The starting design is a 78-residue minibinder that lays two helices against tRNA (guanine37-N1)-methyltransferase. Every structure and every change in binding described here is computed, not measured.

The target sequence: MATRVRRARPEDVGIVAAVAAETFELACPPTTSAEAIAAFVTENLSEARFAGYLASGSHTILLGDIDNQIAGYTMLVAGEPTDPDVAAAVVRRPTVEISKCYVRAKFHGQGASRALMEASIAEARAAGAAGVWLGVNQQNSRAIRFYEKSGFTKVGVKHFLVGDELHDDFVLEHPLDA

The starting binder: SFEENLEQLRQLFRGLGAAIEFHTEEMSKAINRAANSGSGGVRRSAIETMEQLPVDFGRYLEAFFEELAEILEALRRS

The predicted pose of the binder on its target:
Amino acid sequence: MATRVRRARPEDVGIVAAVAAETFELACPPTTSAEAIAAFVTENLSEARFAGYLASGSHTILLGDIDNQIAGYTMLVAGEPTDPDVAAAVVRRPTVEISKCYVRAKFHGQGASRALMEASIAEARAAGAAGVWLGVNQQNSRAIRFYEKSGFTKVGVKHFLVGDELHDDFVLEHPLDA
Amino acid sequence: SFEENLEQLRQLFRGLGAAIEFHTEEMSKAINRAANSGSGGVRRSAIETMEQLPVDFGRYLEAFFEELAEILEALRRS
């Protein structure tokens, strides 16, 4: 069955938060504690947080549907990157970030990631963006290959701290202009 | 179906509860930042948040009432 992609509506807040919690947990390294996962989900992936995103004019949530089940989601954030390393690497403006792109494990291998990515790029183009960017952990070679096949290229690196450990993400950009 | 429409209505109001929680908490935080700031930059940023939150919530409510009307119409027909 083909993936259908649509924008989230007010009645989707509960299901989006549930899918986000499920997909975040599965994406975490096995060494991540249950307490750390629960804390992150409560703080960043709650129903209240997704209701706030849905209300925001700069955020768009897209849902992928397979067989009348939500298979995954993406979130787009329009605006100037706040991280100086990203702002330097991502040169196209207006710019849109794909800040979340997750597919539930039971739907892997059925084209949902590609459908969500294509729809996200189309949404950004329709909004007048000159480019789309995202960050991806440098060790996530499968995701990097997927994004490169989707038209993204490495344009920089950004840094973040996990505790006292410095981690690096690649910054990838997909051009939408000629 | 009637049952599917009732469930959509439950989910719509669950989403409203979440939106109220978010906007209430974010307004309270912005008020506290403005009241306790030792920085003019922090104060200006907090006031900008106080101004934007009602705009966002109003936008959410417009979508909410549109969906509510559609669900109630569907319930009436089912």

Along the binder's first helix, Gln11 and Leu12 sit by target Pro10 and Glu11, while Arg14, Ala18, Glu21 and Phe22 follow the target helix from Glu47 to Gly52. On the binder's second helix, Asp56, Arg59 and Tyr60 gather around target Ala55, and Ala63 and Glu67 face the target stretch from Arg9 to Glu11. Each mutant of the binder is compared with the parent sequence, meaning the best design up to that point.

## Phe65Glu/Glu67Leu

Binder Phe65 has no lasting contact with the target, while Glu67 forms a salt bridge with target Arg9 and lies against the similarly charged target Glu11. What does Phe65Glu/Glu67Leu do?

It is predicted to weaken binding greatly, and the binder can no longer be placed reliably. Losing the salt bridge may matter, or a charge replacing Phe65 may disturb the packing between the binder's own helices.

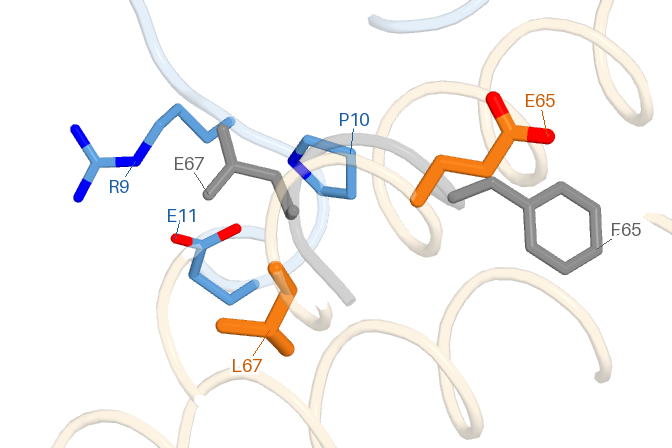
Phe65Glu/Glu67Leu is laid onto the parent's pose near target Arg9, Pro10 and Glu11, with old side chains gray, new ones orange and target residues blue. Throughout, dashed lines are the polar contacts of just the one model drawn; the discussion ignores those that don't recur across predictions.

## Ser45Arg/Tyr60Phe

Binder Ser45 makes no stable target contact, but Tyr60 rests on target Pro10, Ala51, Leu54 and Ala55. How does Ser45Arg/Tyr60Phe fare?

Predicted binding becomes much stronger, and this mutant becomes the parent sequence. Phe60 keeps the same neighbors, Arg45 stays off the target, and binder Glu67 loses its salt bridge to target Arg9. The nonpolar patch plausibly prefers a ring without a hydroxyl, which is costly to bury unpaired, though the two mutations are not tested separately.

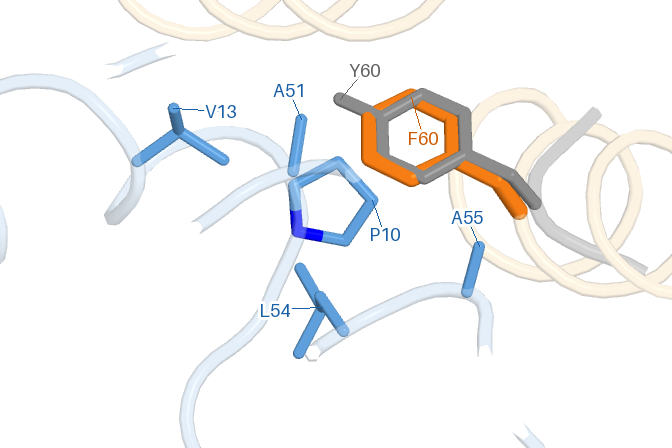
Tyr60Phe is shown among target Pro10, Val13, Ala51, Leu54 and Ala55.

## Ala18Arg/Phe22Leu

Binder Ala18 sits against target Glu47, and Phe22 covers target Ala48, Arg49 and Gly52. What happens with Ala18Arg/Phe22Leu?

The pair is predicted to weaken binding sharply, leaving no trustworthy bound arrangement. Arginine could in principle pair with the glutamate, but it may not fit where alanine does, and leucine offers less surface than an aromatic ring.

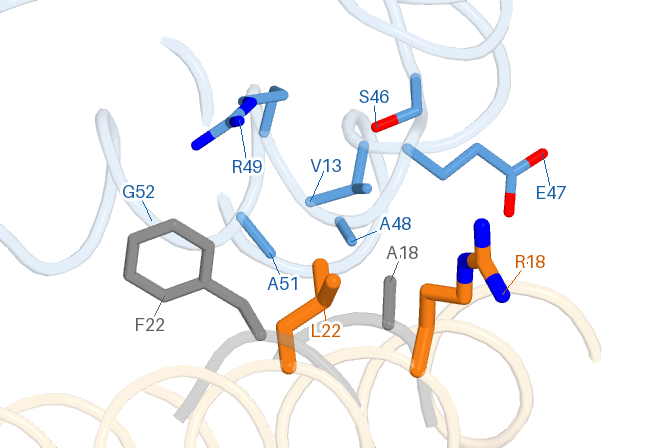
Ala18Arg/Phe22Leu is overlaid on the parent's pose beside target Glu47, Ala48, Arg49 and Gly52.

## Gln8Arg/Gln11Asn

Binder Gln8 hydrogen bonds to target Glu11, and binder Gln11 leans on the same residue. How does Gln8Arg/Gln11Asn compare?

It is predicted to strengthen binding, so both mutations join the parent sequence. Asn11 keeps the contact, while Arg8 forms a salt bridge with target Glu11. That charge pair is the likely benefit, apparently outweighing the nearness of the positive target Arg9.

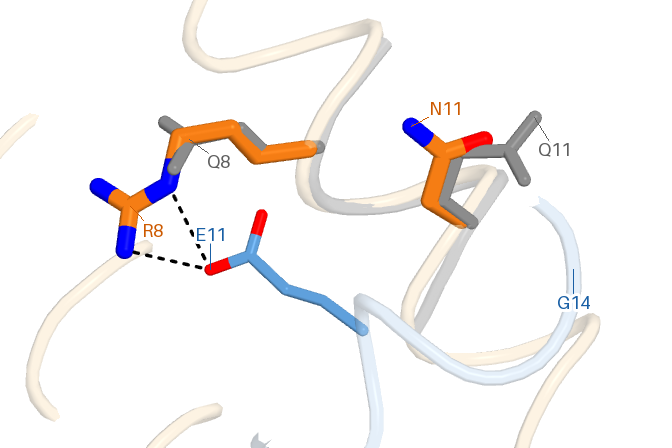
Gln8Arg/Gln11Asn appears with target Glu11 and Gly14.

## Asn11His/Phe60Trp

Binder Asn11 touches target Glu11, and Phe60 occupies the patch of target Pro10, Ala51, Leu54 and Ala55. What comes of enlarging both with Asn11His/Phe60Trp?

Modelled binding weakens by a wide margin. His11 holds its contact, but Trp60 loses target Ala51, and binder Phe22 and Arg59 slip off target Arg49 and Gly57, respectively. This suggests that the larger ring pries the surrounding interface apart.

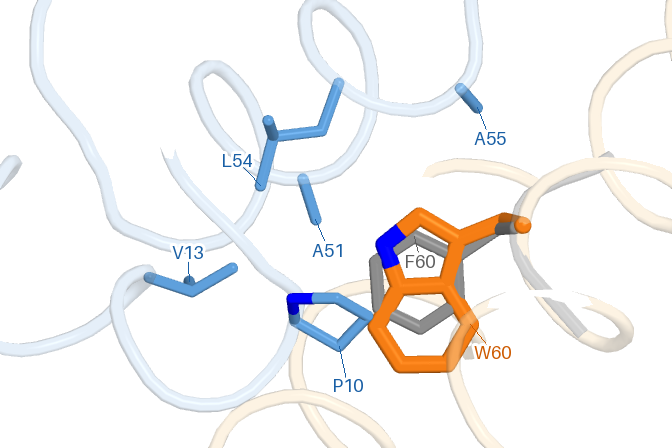
Phe60Trp is drawn with target Pro10, Ala51, Leu54 and Ala55.

## Val55Thr/Glu67Asn

Binder Val55 has no regular target partner, while Glu67 touches target Arg9 and Glu11 and hydrogen bonds to the latter's backbone. What is the effect of Val55Thr/Glu67Asn?

Predicted binding is about the same, and the parent sequence stays. Asn67 keeps the backbone bond, adds another hydrogen bond to target Glu11 and reaches target Pro10. The added contacts bring no evident gain, but a negative charge seems dispensable here.

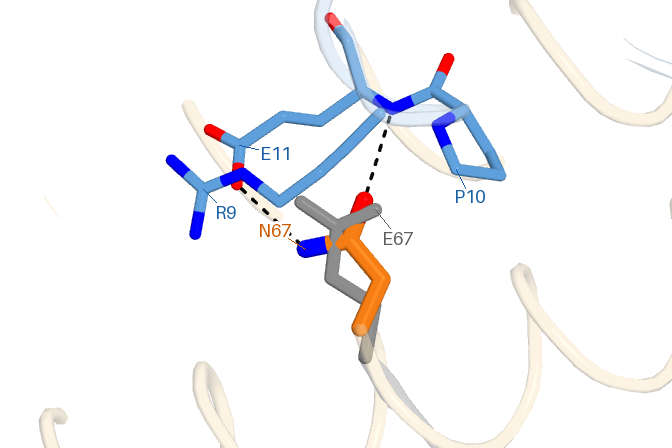
Glu67Asn is shown beside target Arg9, Pro10 and Glu11.

## Ala63Ser/Leu75Met

Binder Ala63 rests on target Pro10, and Leu75 lies outside the interface. Where does Ala63Ser/Leu75Met leave the design?

Binding is predicted to hold level, so neither mutation is kept. Ser63 still meets target Pro10, probably because serine is nearly as small as alanine, and Met75 finds no target partner.

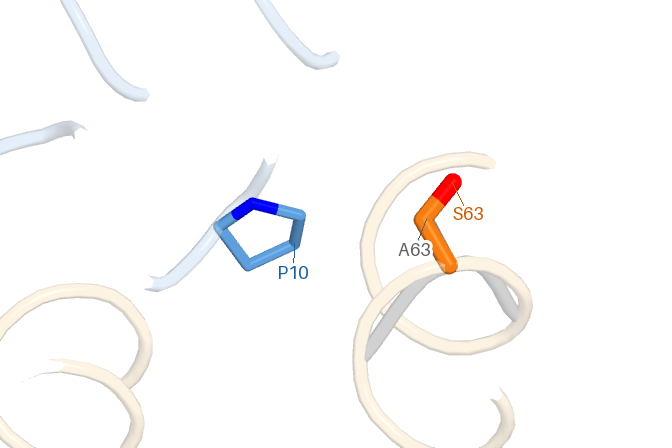
Ala63Ser appears next to target Pro10.

## Arg8Lys/Ala18Asp

Binder Arg8 pairs with target Glu11, and Ala18 is tucked against target Glu47. What follows from Arg8Lys/Ala18Asp?

This mutant is predicted to weaken binding severely. Lys8 touches target Glu11 without a salt bridge, while Asp18 presses on target Val13 and Glu47. Repulsion between the aspartate and that glutamate is a likely cost, and the lost bridge may add to it.

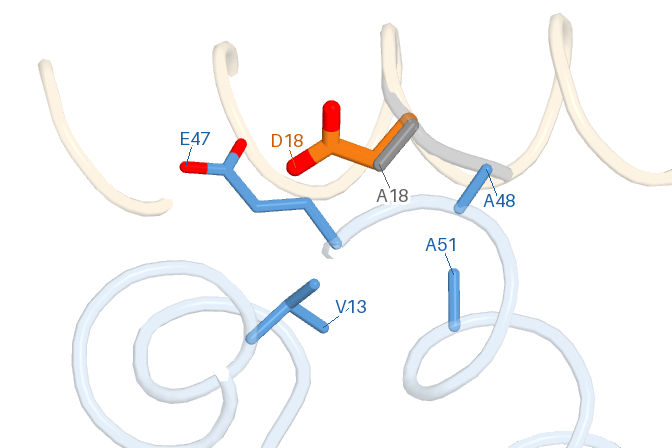
Ala18Asp is drawn among target Val13, Glu47, Ala48 and Ala51.

## Arg14Lys/Arg59Phe

Binder Arg14 makes a salt bridge with target Glu47, while Arg59 hydrogen bonds to the backbone of target Ala55 and lies on target Gly57. How does Arg14Lys/Arg59Phe turn out?

Computed binding weakens. Lys14 has no lasting target contact, and Phe59 only grazes target Ala55. The shorter lysine may not reach its partner, and a phenyl ring cannot donate the hydrogen bond, so either mutation could be responsible.

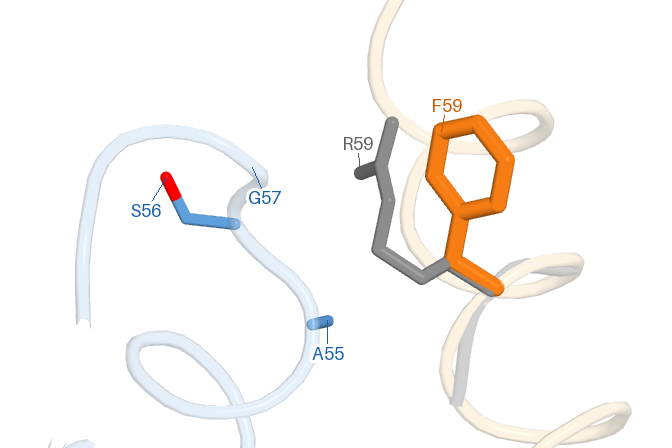
Arg59Phe is shown by target Ala55, Ser56 and Gly57.

## Arg8Tyr/Arg14Lys

Binder Arg8 and Arg14 form salt bridges with target Glu11 and Glu47, respectively. What does Arg8Tyr/Arg14Lys bring?

The combination is predicted to weaken binding. Each new side chain merely brushes its glutamate, and losing both bridges is the probable reason. Once again, lysine at binder position 14 keeps the charge without keeping the interaction.

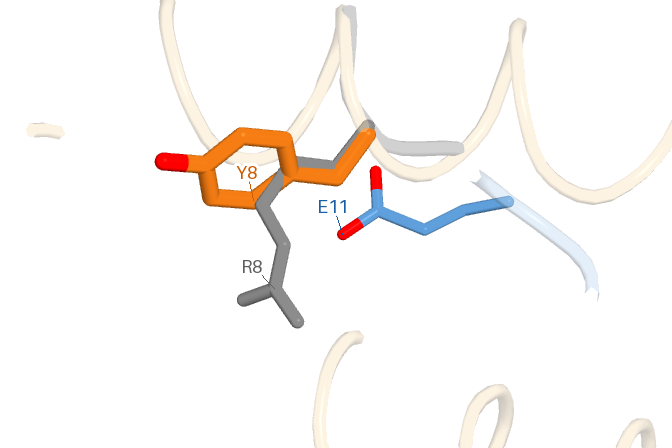
Arg8Tyr appears with target Glu11.

## Asn11Arg/Ala34Leu

Binder Asn11 lies against target Glu11, and Ala34 has no consistent target contact. How does the design respond to Asn11Arg/Ala34Leu?

Predicted binding hardly moves, and the parent sequence is retained. Arg11 gains a salt bridge with target Glu11 and touches target Ile15, while Leu34 stays clear. Binder Arg8 already pairs with that glutamate, so another bridge may add little, and binder Lys29 now approaches target Arg49, a possible offsetting repulsion.

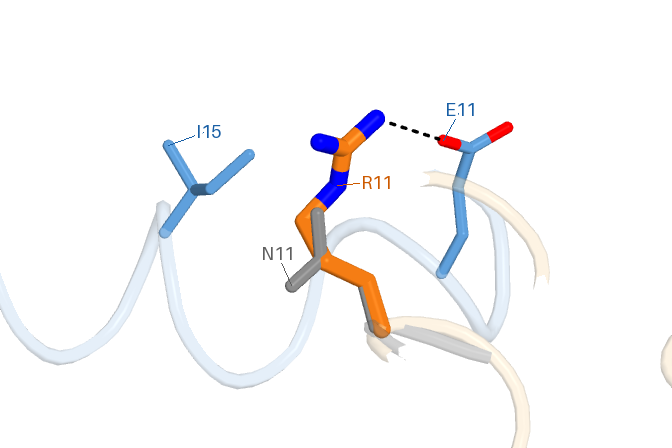
Asn11Arg is drawn beside target Glu11 and Ile15.

## Arg14Ala/Phe60Val

Binder Arg14 pairs with target Glu47, and Phe60 spans target Pro10, Ala51, Leu54 and Ala55. What if Arg14Ala/Phe60Val shortens both?

Binding is predicted to weaken drastically, with no dependable placement of the binder. Alanine cannot form the salt bridge, and valine is probably too short to cover the nonpolar patch.

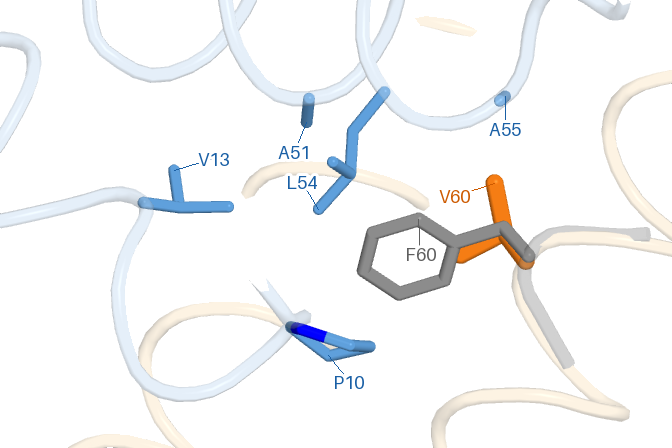
Phe60Val is laid onto the parent's pose among target Pro10, Ala51, Leu54 and Ala55.

## Met50Ile/Glu67Leu

Binder Met50 sits off the interface, while Glu67 contacts target Arg9 and Glu11, including the latter's backbone. What does Met50Ile/Glu67Leu change?

Very little changes in predicted binding, and the mutant is not carried forward. Leu67 rests on the same residues without the hydrogen bond, and binder Arg8 no longer packs against target Glu11 or sits near target Arg9. Tolerance of leucine here points to Phe65Glu as the trouble in the first mutant, although the parent sequence differs.

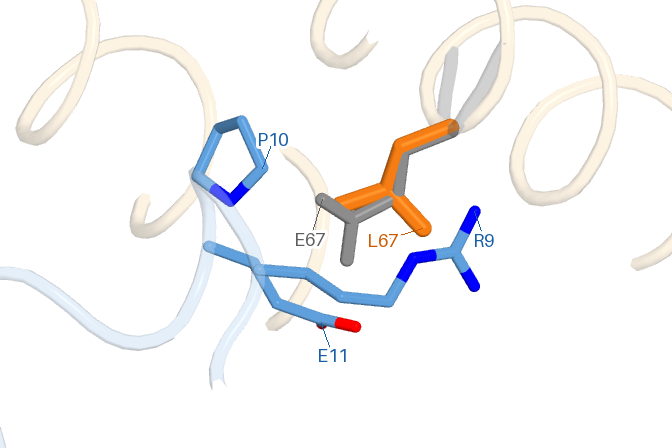
Glu67Leu is shown against target Arg9, Pro10 and Glu11.

## Phe64Thr/Glu67Lys

Binder Phe64 just skims target Pro10, and Glu67 lies across target Arg9 and Glu11. What is the result of Phe64Thr/Glu67Lys?

Modelled binding is far weaker. Lys67 puts a positive charge near target Arg9, Thr64 still only skims the proline, and contacts shift elsewhere, with binder Phe22 leaving target Arg49. Charge repulsion could explain this, as could losing a ring that supports the binder's fold.

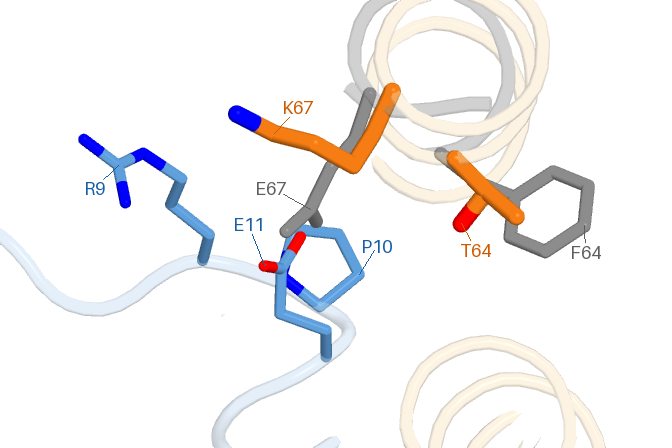
Phe64Thr/Glu67Lys appears near target Arg9, Pro10 and Glu11.

## Leu12Met/Ala18Leu

Binder Leu12 nestles against target Pro10 and Glu11, and Ala18 against target Glu47. How does Leu12Met/Ala18Leu perform?

It is predicted to weaken binding greatly. Met12 keeps its neighbors and Leu18 adds target Val13, but binder Glu21 and Phe60 lose target Ala48 and Ala51, respectively. Leu18 may act as a wedge, which fits the outcomes of the mutants carrying arginine or aspartate there.

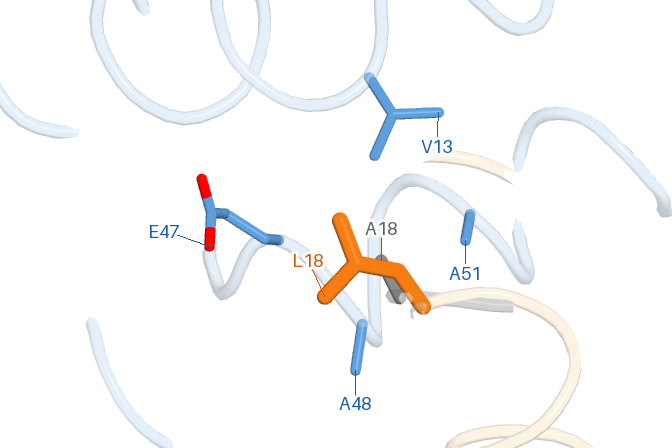
Ala18Leu is drawn with target Val13, Glu47, Ala48 and Ala51.

## Arg59Met/Phe64Ile

Binder Arg59 engages target Gly57 and the backbone of target Ala55, while Phe64 lightly brushes target Pro10. What happens under Arg59Met/Phe64Ile?

The prediction is weaker binding. Ile64 settles onto the proline and binder Glu67 regains its bridge to target Arg9, but Met59 lets go of the target and binder Phe60 loses target Ala51. As with phenylalanine at position 59, the missing backbone hydrogen bond is a plausible cause.

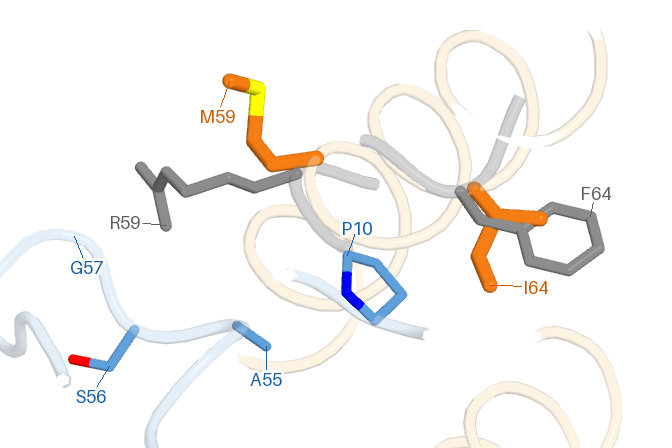
Arg59Met/Phe64Ile is shown with target Pro10, Ala55, Ser56 and Gly57.

## Arg14Glu/Glu70Leu

In the parent sequence, Arg14 forms a salt bridge with target Glu47, and Glu70 forms one with target Arg9. How does Arg14Glu/Glu70Leu compare?

These mutations are predicted to weaken binding. Glu14 sets its negative charge against target Glu47, and Leu70 loses touch with the target. Binder Glu67 takes over the pairing with target Arg9, which may soften the loss.

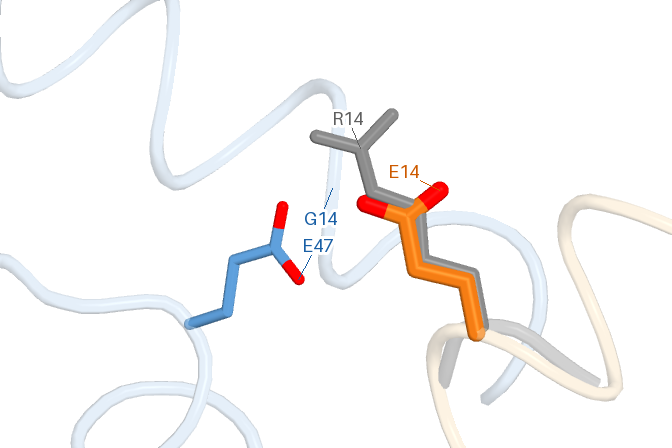
Arg14Glu appears beside target Gly14 and Glu47.

## What this target wants

The best design is the starting binder with Gln8Arg/Gln11Asn/Ser45Arg/Tyr60Phe. It is predicted to bind much more strongly than the start, and its interface is modelled with confidence.

Its sequence: SFEENLERLRNLFRGLGAAIEFHTEEMSKAINRAANSGSGGVRRRAIETMEQLPVDFGRFLEAFFEELAEILEALRRS

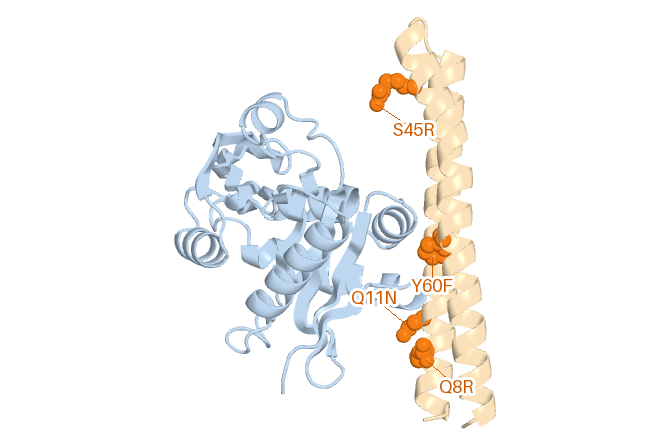
The whole complex has the target in pale blue and the binder in pale orange, with side chains that differ from the start as orange spheres.

Because the mutations come in pairs, preferences at single positions are inferences. At the center, the predictions favor phenylalanine at binder position 60, on the nonpolar patch of target Pro10, Ala51, Leu54 and Ala55. Designs with tyrosine, tryptophan or valine there fare much worse. They also favor a tiny side chain at binder position 18, with Phe22 retained nearby against the same target helix.

Around that center, the predictions favor arginine at binder positions 8, 14 and 59, reaching target Glu11, Glu47 and the Ala55 backbone, respectively. Other binder positions allow some choice: asparagine or arginine at 11, alanine or serine at 63, and glutamate, asparagine or leucine at 67.

The binder changes to avoid, by these predictions, are bulk or charge at 18, lysine in place of the salt-bridging arginines and an acid at 14. Lysine at 67 and replacements for Phe64 and Phe65, which may hold the binder's helices together, also call for caution.